The target is a CRM domain-containing protein from Gammaproteobacteria.

Target sequence: MALEDRQKRALKAQAHALKPVVIIGHKGLHPNLIDEIRSALDHHELIKVKVPGGKDTMMQMIEEILTATGAELIQRIGGIATIYLQNPKRNRADQT

Starting nanobody, numbered sequentially along the chain like the target: QVQLVESGGGSVQAGGSLRLSCAASGSTSNIRSMGWFRQAPGKEREGVAALKTSGSFKYYANSVKGRFTVSLDNAKNTVYLQMNSLKPEDTALYYCAALTSTVDDDDGDTLKKYWGQGTQVTVSA

Folding the sequences together gives this model.
Amino acid sequence: MALEDRQKRALKAQAHALKPVVIIGHKGLHPNLIDEIRSALDHHELIKVKVPGGKDTMMQMIEEILTATGAELIQRIGGIATIYLQNPKRNRADQT
Amino acid sequence: QVQLVESGGGSVQAGGSLRLSCAASGSTSNIRSMGWFRQAPGKEREGVAALKTSGSFKYYANSVKGRFTVSLDNAKNTVYLQMNSLKPEDTALYYCAALTSTVDDDDGDTLKKYWGQGTQVTVSA
Repeated sequence: MALEDRQKRALKAQAHALKPVVIIGHKGLHPNLIDEIRSALDHHELIKVKVPGGKDTMMQMIEEILTATGAELIQRIGGIATIYLQNPKRNRADQT
Repeated sequence: QVQLVESGGGSVQAGGSLRLSCAASGSTSNIRSMGWFRQAPGKEREGVAALKTSGSFKYYANSVKGRFTVSLDNAKNTVYLQMNSLKPEDTALYYCAALTSTVDDDDGDTLKKYWGQGTQVTVSA
């Protein structure tokens, strides 16, 4: 199910104070980095990822991240992508 | 807007095979990627296999490499997951997901994710 508009707006507001938890360097998006992003999403659900390069390279990396992780893109401002992946286990047991 | 319908789930003994299908309908020309995710009770949701419709990118989780194959029929807007050498640990609810673009040439603020309802796969020892 896709996120509702009100959920997306709330997530954007929550993201305002966040700092990037994953920074993609000049080596690009390698498999270990996808695992790191997945782990961060499992732990936090809502994260910022710093993505390098010009617009075309940045967008290709964002698409690959979303494709591999299943996350949704909440917002992109410059090289910072805010992505969200709901964790039902966390929503049931540990929502903080 | 995209709707996703999974099929092909069921019960099988360890070592067996199943093939999952996920048909997309609606605004399918906007689909950038499709893939499969799973969640077992008490476990975190994980990506299983996914690919971009362009063919430029495929992803497999380490736990399924060599056993599962993801494929796409662009003409039918249908993604498949061939699951071979199934293990009890593959037991999960399997979800289809699609990544879509809702406007042309924008910064990616328009990338949206759609999910299916899920199909149960149960692998008995």

All structures and binding effects described here are predictions, plausible but not measured.

## Mutant 1

Lys52Arg/Phe57Tyr/Lys112Val was predicted to bind worse than the starting design. In the binder's CDR2, Arg52 kept lysine's salt bridge to target Glu63 and added packing against Gln60. However, Phe57 had rested on target Glu64 and Thr67, whereas Tyr57 found no steady partner, which may have been the cost. Position 112, in CDR3, made no lasting contact with either side chain.

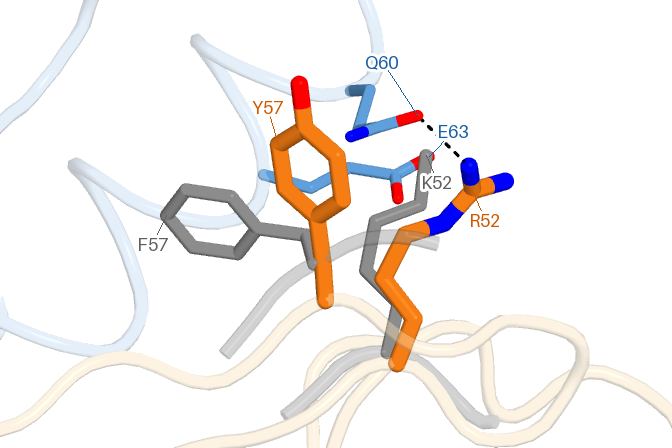
Lys52Arg/Phe57Tyr near target Gln60 and Glu63, with the old binder laid onto the new pose and old side chains in gray, new ones in orange and target residues in blue. The close-ups each come from a single predicted structure, whose polar contacts are dashed; only those that persist from model to model count as bonds in the text.

## Mutant 2

With Tyr59Lys, the modelled interface deteriorated sharply. The CDR2 tyrosine had packed against target Ala68, and without it the nanobody could not be placed reliably. A flexible, charged chain is probably a poor substitute for a ring on this small nonpolar surface.

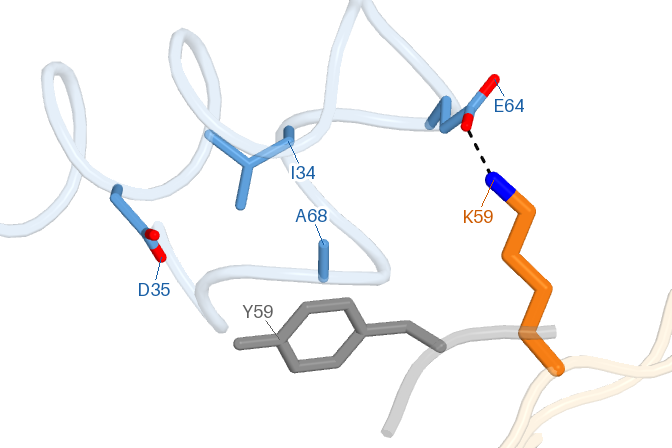
Tyr59Lys beside target Ile34, Asp35, Glu64 and Ala68.

## Mutant 3

Lys52Arg/Asp109Thr was predicted to diminish binding, so the starting design remained the running best. Arg52 extended its salt bridging to target Glu64, and Thr109 in CDR3 lay against target Met59, where aspartate had only grazed Arg76. Binder Phe57 lost touch with target Thr67, but these mostly favorable changes do not explain the result.

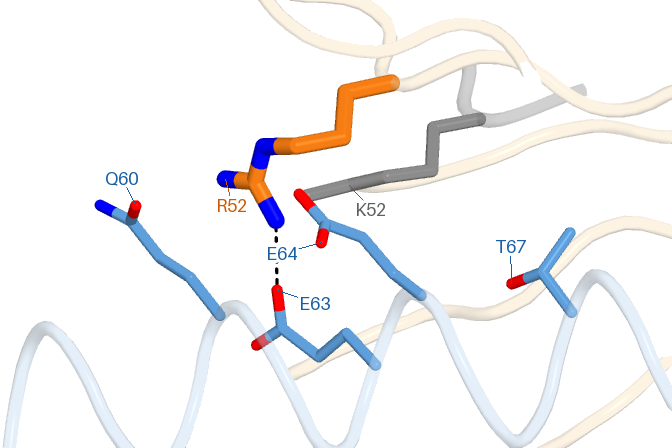
Lys52Arg with target Gln60, Glu63, Glu64 and Thr67.

## Mutant 4

Ser33Gly/Lys52Arg was predicted to boost binding and became the running best. Arg52 again paired with target Glu63 and Glu64, a neighboring pair of carboxylates well suited to its broad guanidinium group. In CDR1, Gly33 gave up serine's hydrogen bond and packing with target Thr67, while binder Ala50 gained contact with target Ala68, and Tyr59 with Ile34. Removing the side chain may have let the helix settle closer, although neither replacement was tested alone.

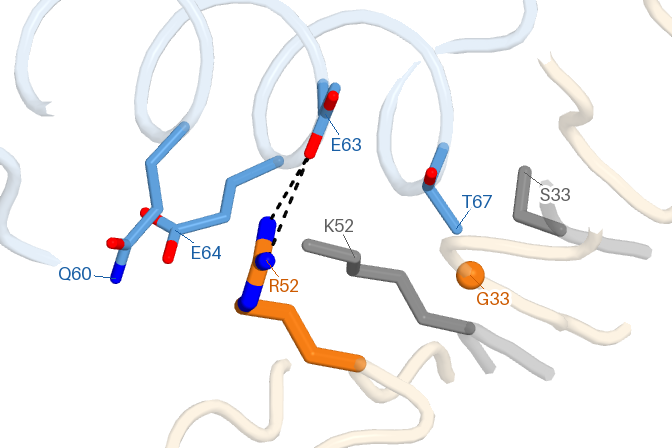
Ser33Gly/Lys52Arg facing target Gln60, Glu63, Glu64 and Thr67.

## Mutant 5

The modelled interface deteriorated with Leu51Asp. Both residues at this CDR2 position only brushed target Thr67, and binder Asp107 even gained salt bridges to target Lys8 and Lys12. The cause may lie within the nanobody, where this position usually faces the core and would accommodate a charge poorly.

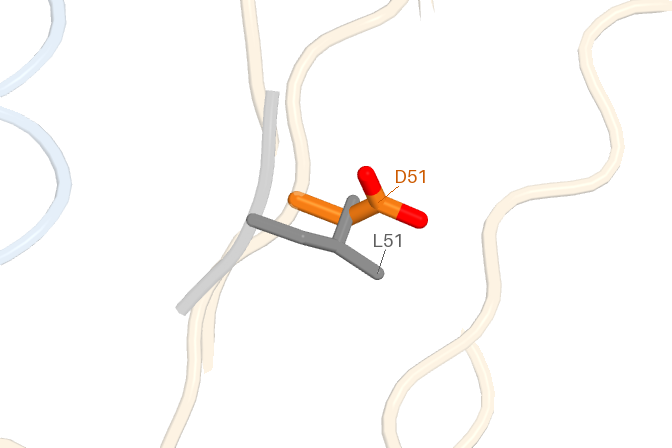
Leu51Asp, with no target residue close enough to be drawn.

## Mutant 6

Arg52Lys/Asp107Tyr was predicted to bind worse than the running best. Lysine retained the salt bridge to target Glu63 but lost the interactions with Gln60 and Glu64. Since neither residue at CDR3 position 107 engaged the target steadily, arginine's wider reach is the likelier loss.

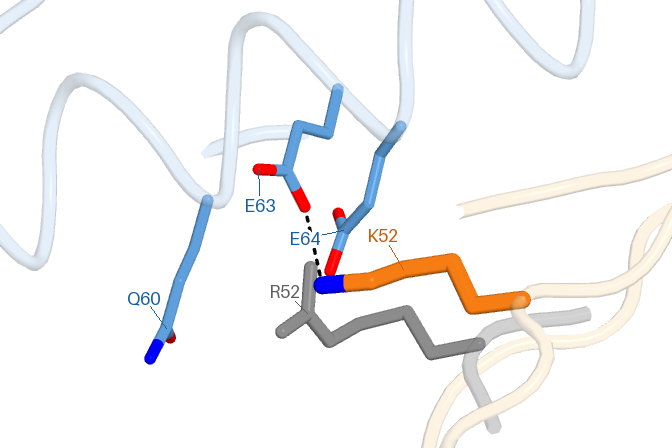
Arg52Lys opposite target Gln60, Glu63 and Glu64.

## Mutant 7

Gly33Ser/Ala50Leu/Arg52Lys was predicted to diminish binding greatly, and no reliable pose emerged. The reversions at 33 and 52 made this simply the starting design with Leu50, which points to the leucine. Alanine had fitted against target Thr67 and Ala68, where a larger branched side chain probably lacked room.

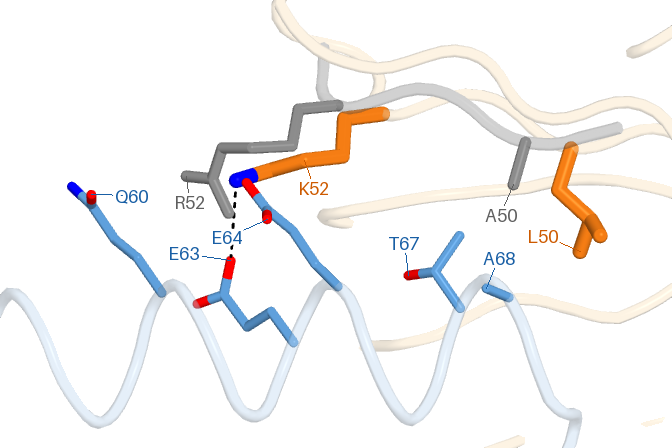
Ala50Leu and Arg52Lys near target Gln60, Glu63, Glu64, Thr67 and Ala68.

## Mutant 8

Arg52Tyr was predicted to bind far worse, leaving the pose uncertain. A neutral ring cannot reproduce arginine's salt bridges to target Glu63 and Glu64. That loss probably contributed, though it may not account for the full size of the effect.

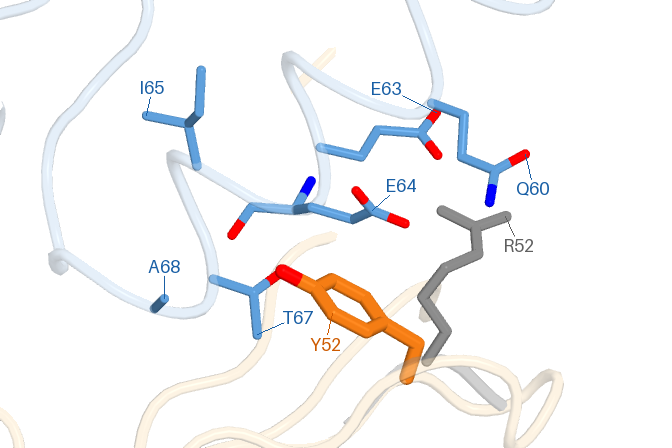
Arg52Tyr among target Gln60, Glu63, Glu64 and Thr67.

## Mutant 9

The modelled interface improved with Lys113Arg, which was carried forward. In the running best, this CDR3 lysine had only packed against target Gly70. Arginine kept that contact, hydrogen-bonded to the backbone of Leu66, Gly70 and Ala71, and formed a salt bridge with Glu72. The target's helix ends here, exposing carbonyl oxygens that a guanidinium group can plausibly bridge better than a single amine.

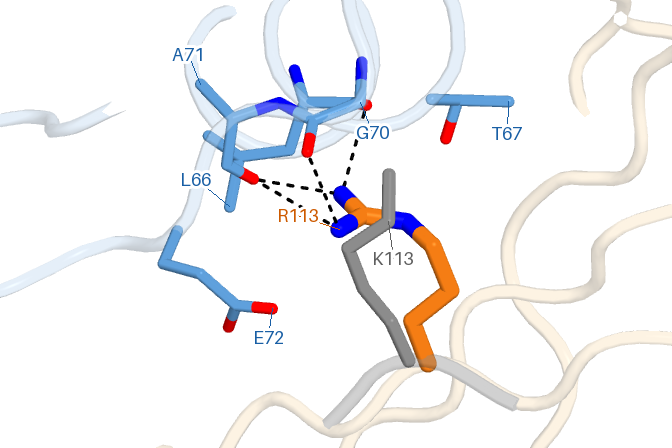
Lys113Arg beside target Leu66, Gly70, Ala71 and Glu72.

## Mutant 10

Gly35Arg caused the modelled interface to deteriorate severely. The CDR1 glycine had just skimmed target Thr67, and the mutant had no dependable binding orientation. Arginine probably needed space that the target's helix already occupied.

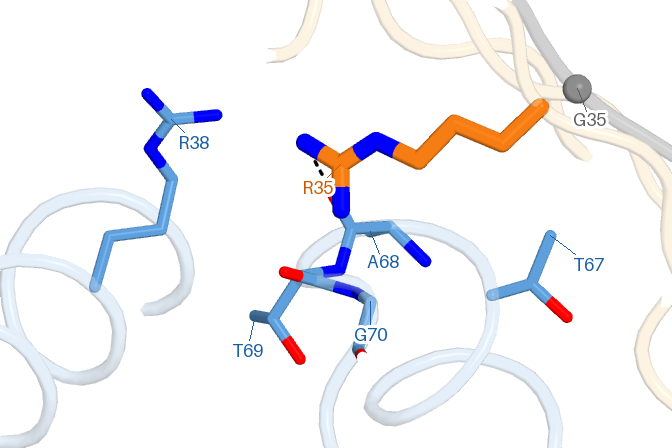
Gly35Arg near target Arg38, Thr67, Ala68, Thr69 and Gly70.

## Mutant 11

Thr53Pro/Gly108Pro/Leu111Tyr was predicted to bind better and became the running best. In CDR3, Leu111 had packed only against target Leu73, whereas tyrosine also covered Met59, Glu63 and Leu66 and hydrogen-bonded to Glu63. A ring with a polar tip suits such a nonpolar patch edged by a carboxylate. Binder Arg52 gained a hydrogen bond to the backbone of target Gln60, while Arg113 lost its salt bridge to Glu72. The prolines made no steady contacts but may have stiffened CDR2 and CDR3, so tyrosine cannot take sole credit.

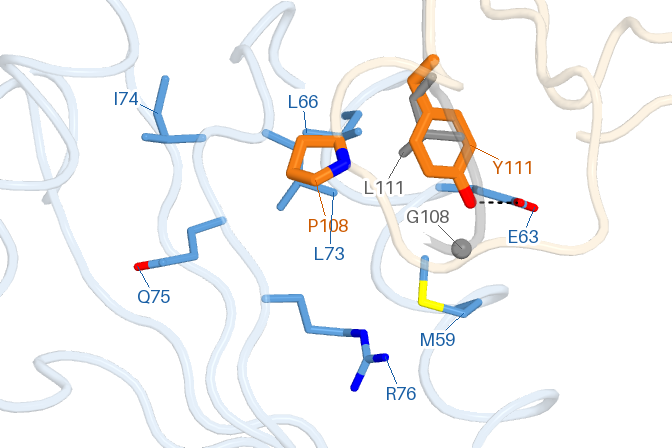
Gly108Pro and Leu111Tyr with target Met59, Glu63, Leu66 and Leu73.

## Mutant 12

Arg32Tyr/Ala50Trp was predicted to bind much worse. In CDR1, Tyr32 kept arginine's packing against target Glu63 and added Met59. Trp50 hydrogen-bonded to target Glu63 and still touched Thr67, but no longer Ala68. The pose shifted, separating framework Phe37 from target Thr69 and Gly70, and framework Glu44 from target Lys89. As with leucine, bulk at position 50 probably disturbed the fit.

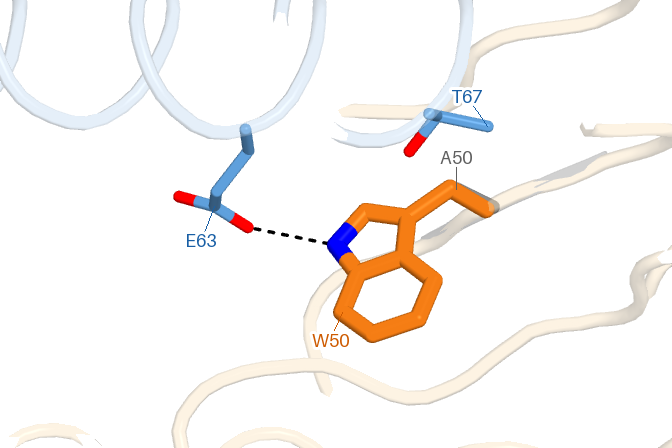
Ala50Trp near target Glu63 and Thr67, with the old binder laid onto the new pose.

## Mutant 13

Gly33Glu was predicted to diminish binding sharply, and no trustworthy pose remained. Glycine had lain just within reach of target Thr67. Serine had fitted here in the starting design, but glutamate would add both length and a negative charge near target Glu63 and Glu64.

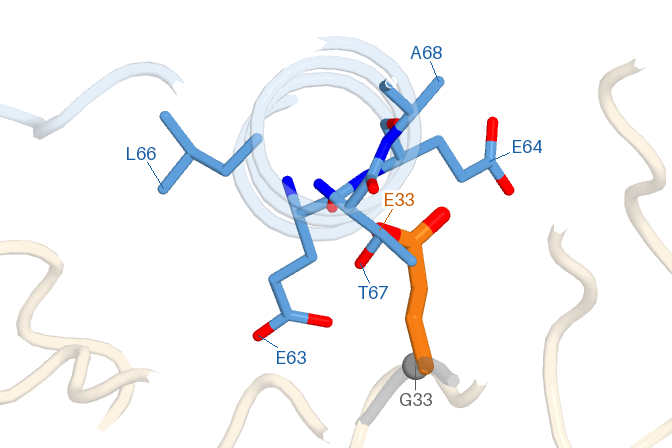
Gly33Glu laid onto the earlier design's pose, near target Glu63, Glu64 and Thr67.

## Mutant 14

With Phe57Tyr/Pro108Gly/Tyr111Leu, the modelled interface deteriorated. Leu111 only grazed the target patch from Met59 to Leu73 and could not hydrogen-bond to Glu63. Tyr57 gained a hydrogen bond to the backbone of target Glu64 but lost phenylalanine's packing against Ile34, and position 108 still had no steady contact. The result supports tyrosine at 111 without isolating its effect.

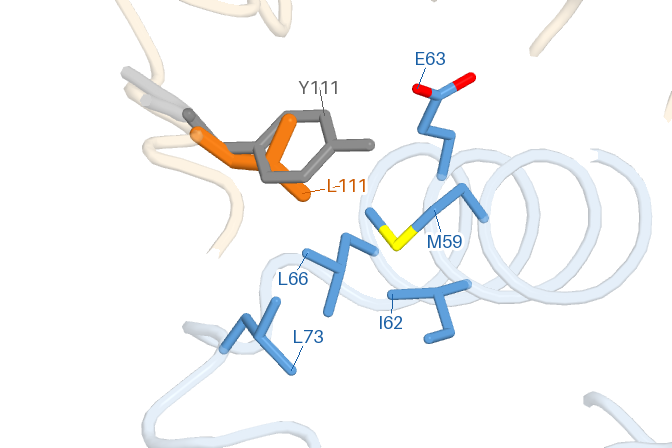
Tyr111Leu against target Met59, Ile62, Glu63, Leu66 and Leu73.

## Mutant 15

Arg52Gln/Asp106Ser/Asp109Ser was predicted to bind worse. Glutamine packed against target Glu64 but lost arginine's salt bridges and its hydrogen bond to the Gln60 backbone. In CDR3, Ser106 newly touched target Arg76, while position 109 remained unengaged. That added packing presumably could not make up for the missing positive charge.

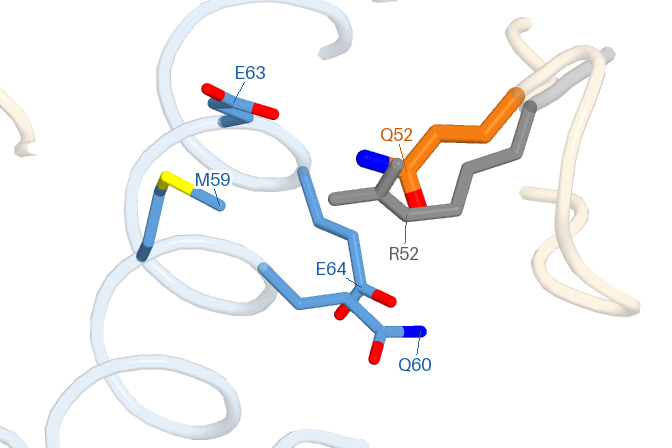
Arg52Gln near target Met59, Gln60, Glu63 and Glu64.

## Mutant 16

The modelled interface deteriorated markedly with Phe57Leu/Tyr59Trp/Leu99Met. Leu57 kept target Glu64 but lost Ile34. Trp59 still covered target Ile34 and Ala68, yet lacked tyrosine's contact with Pro31 and its hydrogen bond to Asp35. In CDR3, Met99 retained target Glu63 but lost Leu66. Each replacement was chemically conservative, but each gave up nonpolar packing, and the losses probably added up.

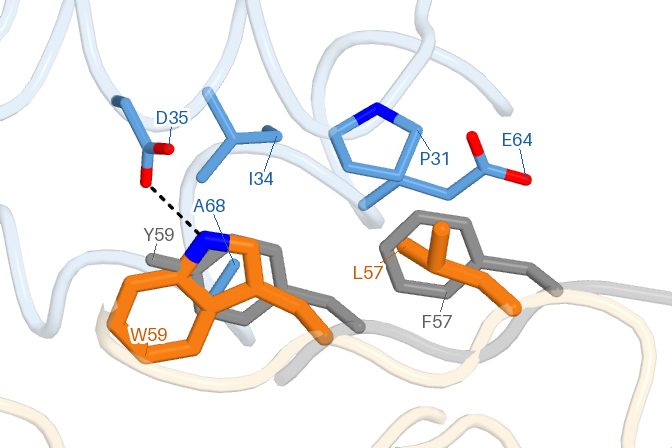
Phe57Leu and Tyr59Trp facing target Pro31, Ile34, Asp35, Glu64 and Ala68.

## Mutant 17

Arg52Phe/Phe57Ser was predicted to diminish binding. Phe52 lay against target Glu64 and Thr67, showing that a ring could be accommodated, but it formed none of arginine's polar bonds. Ser57 lost target Ile34 and scarcely reached Glu64. Both the lost charge and the reduced packing may have mattered.

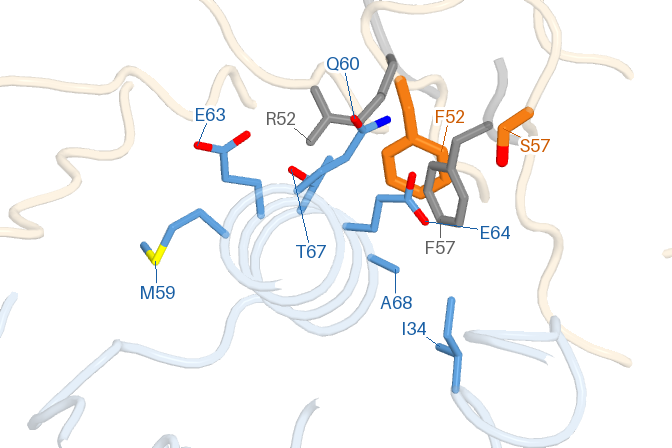
Arg52Phe/Phe57Ser with target Ile34, Gln60, Glu63, Glu64 and Thr67.

## The resulting design

The best design overall was mutant 11, which carried Ser33Gly/Lys52Arg/Thr53Pro/Gly108Pro/Leu111Tyr/Lys113Arg. It had a confidently modelled interface and was predicted to bind far better than the starting nanobody.

Final sequence: QVQLVESGGGSVQAGGSLRLSCAASGSTSNIRGMGWFRQAPGKEREGVAALRPSGSFKYYANSVKGRFTVSLDNAKNTVYLQMNSLKPEDTALYYCAALTSTVDDDDPDTYKRYWGQGTQVTVSA

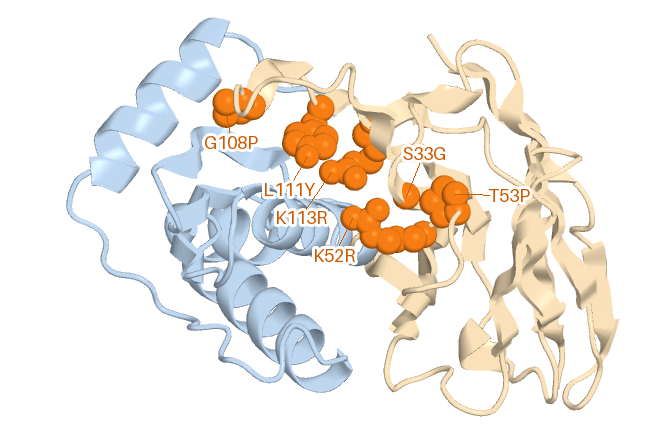
The final complex, with the target in pale blue, the binder in pale orange and side chains that differ from the start as orange spheres.

## What the target wants

The predictions favored a binder that fitted closely around the target helix bearing Glu63, Glu64, Leu66 and Thr67. They favored arginine at binder position 52, spanning the acidic pair, and at 113, bonding to the backbone at the helix end. The preferred design placed Tyr111 over target Met59, Leu66 and Leu73, with its hydroxyl on Glu63. On the other flank, Phe57 and Tyr59 covered target Ile34, and the tyrosine bonded to Asp35. Binder Leu99 and Phe37 supplied further packing on target Leu66 and on Thr69 and Gly70, respectively.

Facing target Thr67, the predictions favored very small residues: glycine at binder positions 33 and 35 and alanine at 50. They argued against bulk or charge at these sites, a neutral residue at 52, aspartate at 51, and lysine in place of Tyr59. New contacts were of little predicted value when the established fit was lost to make them.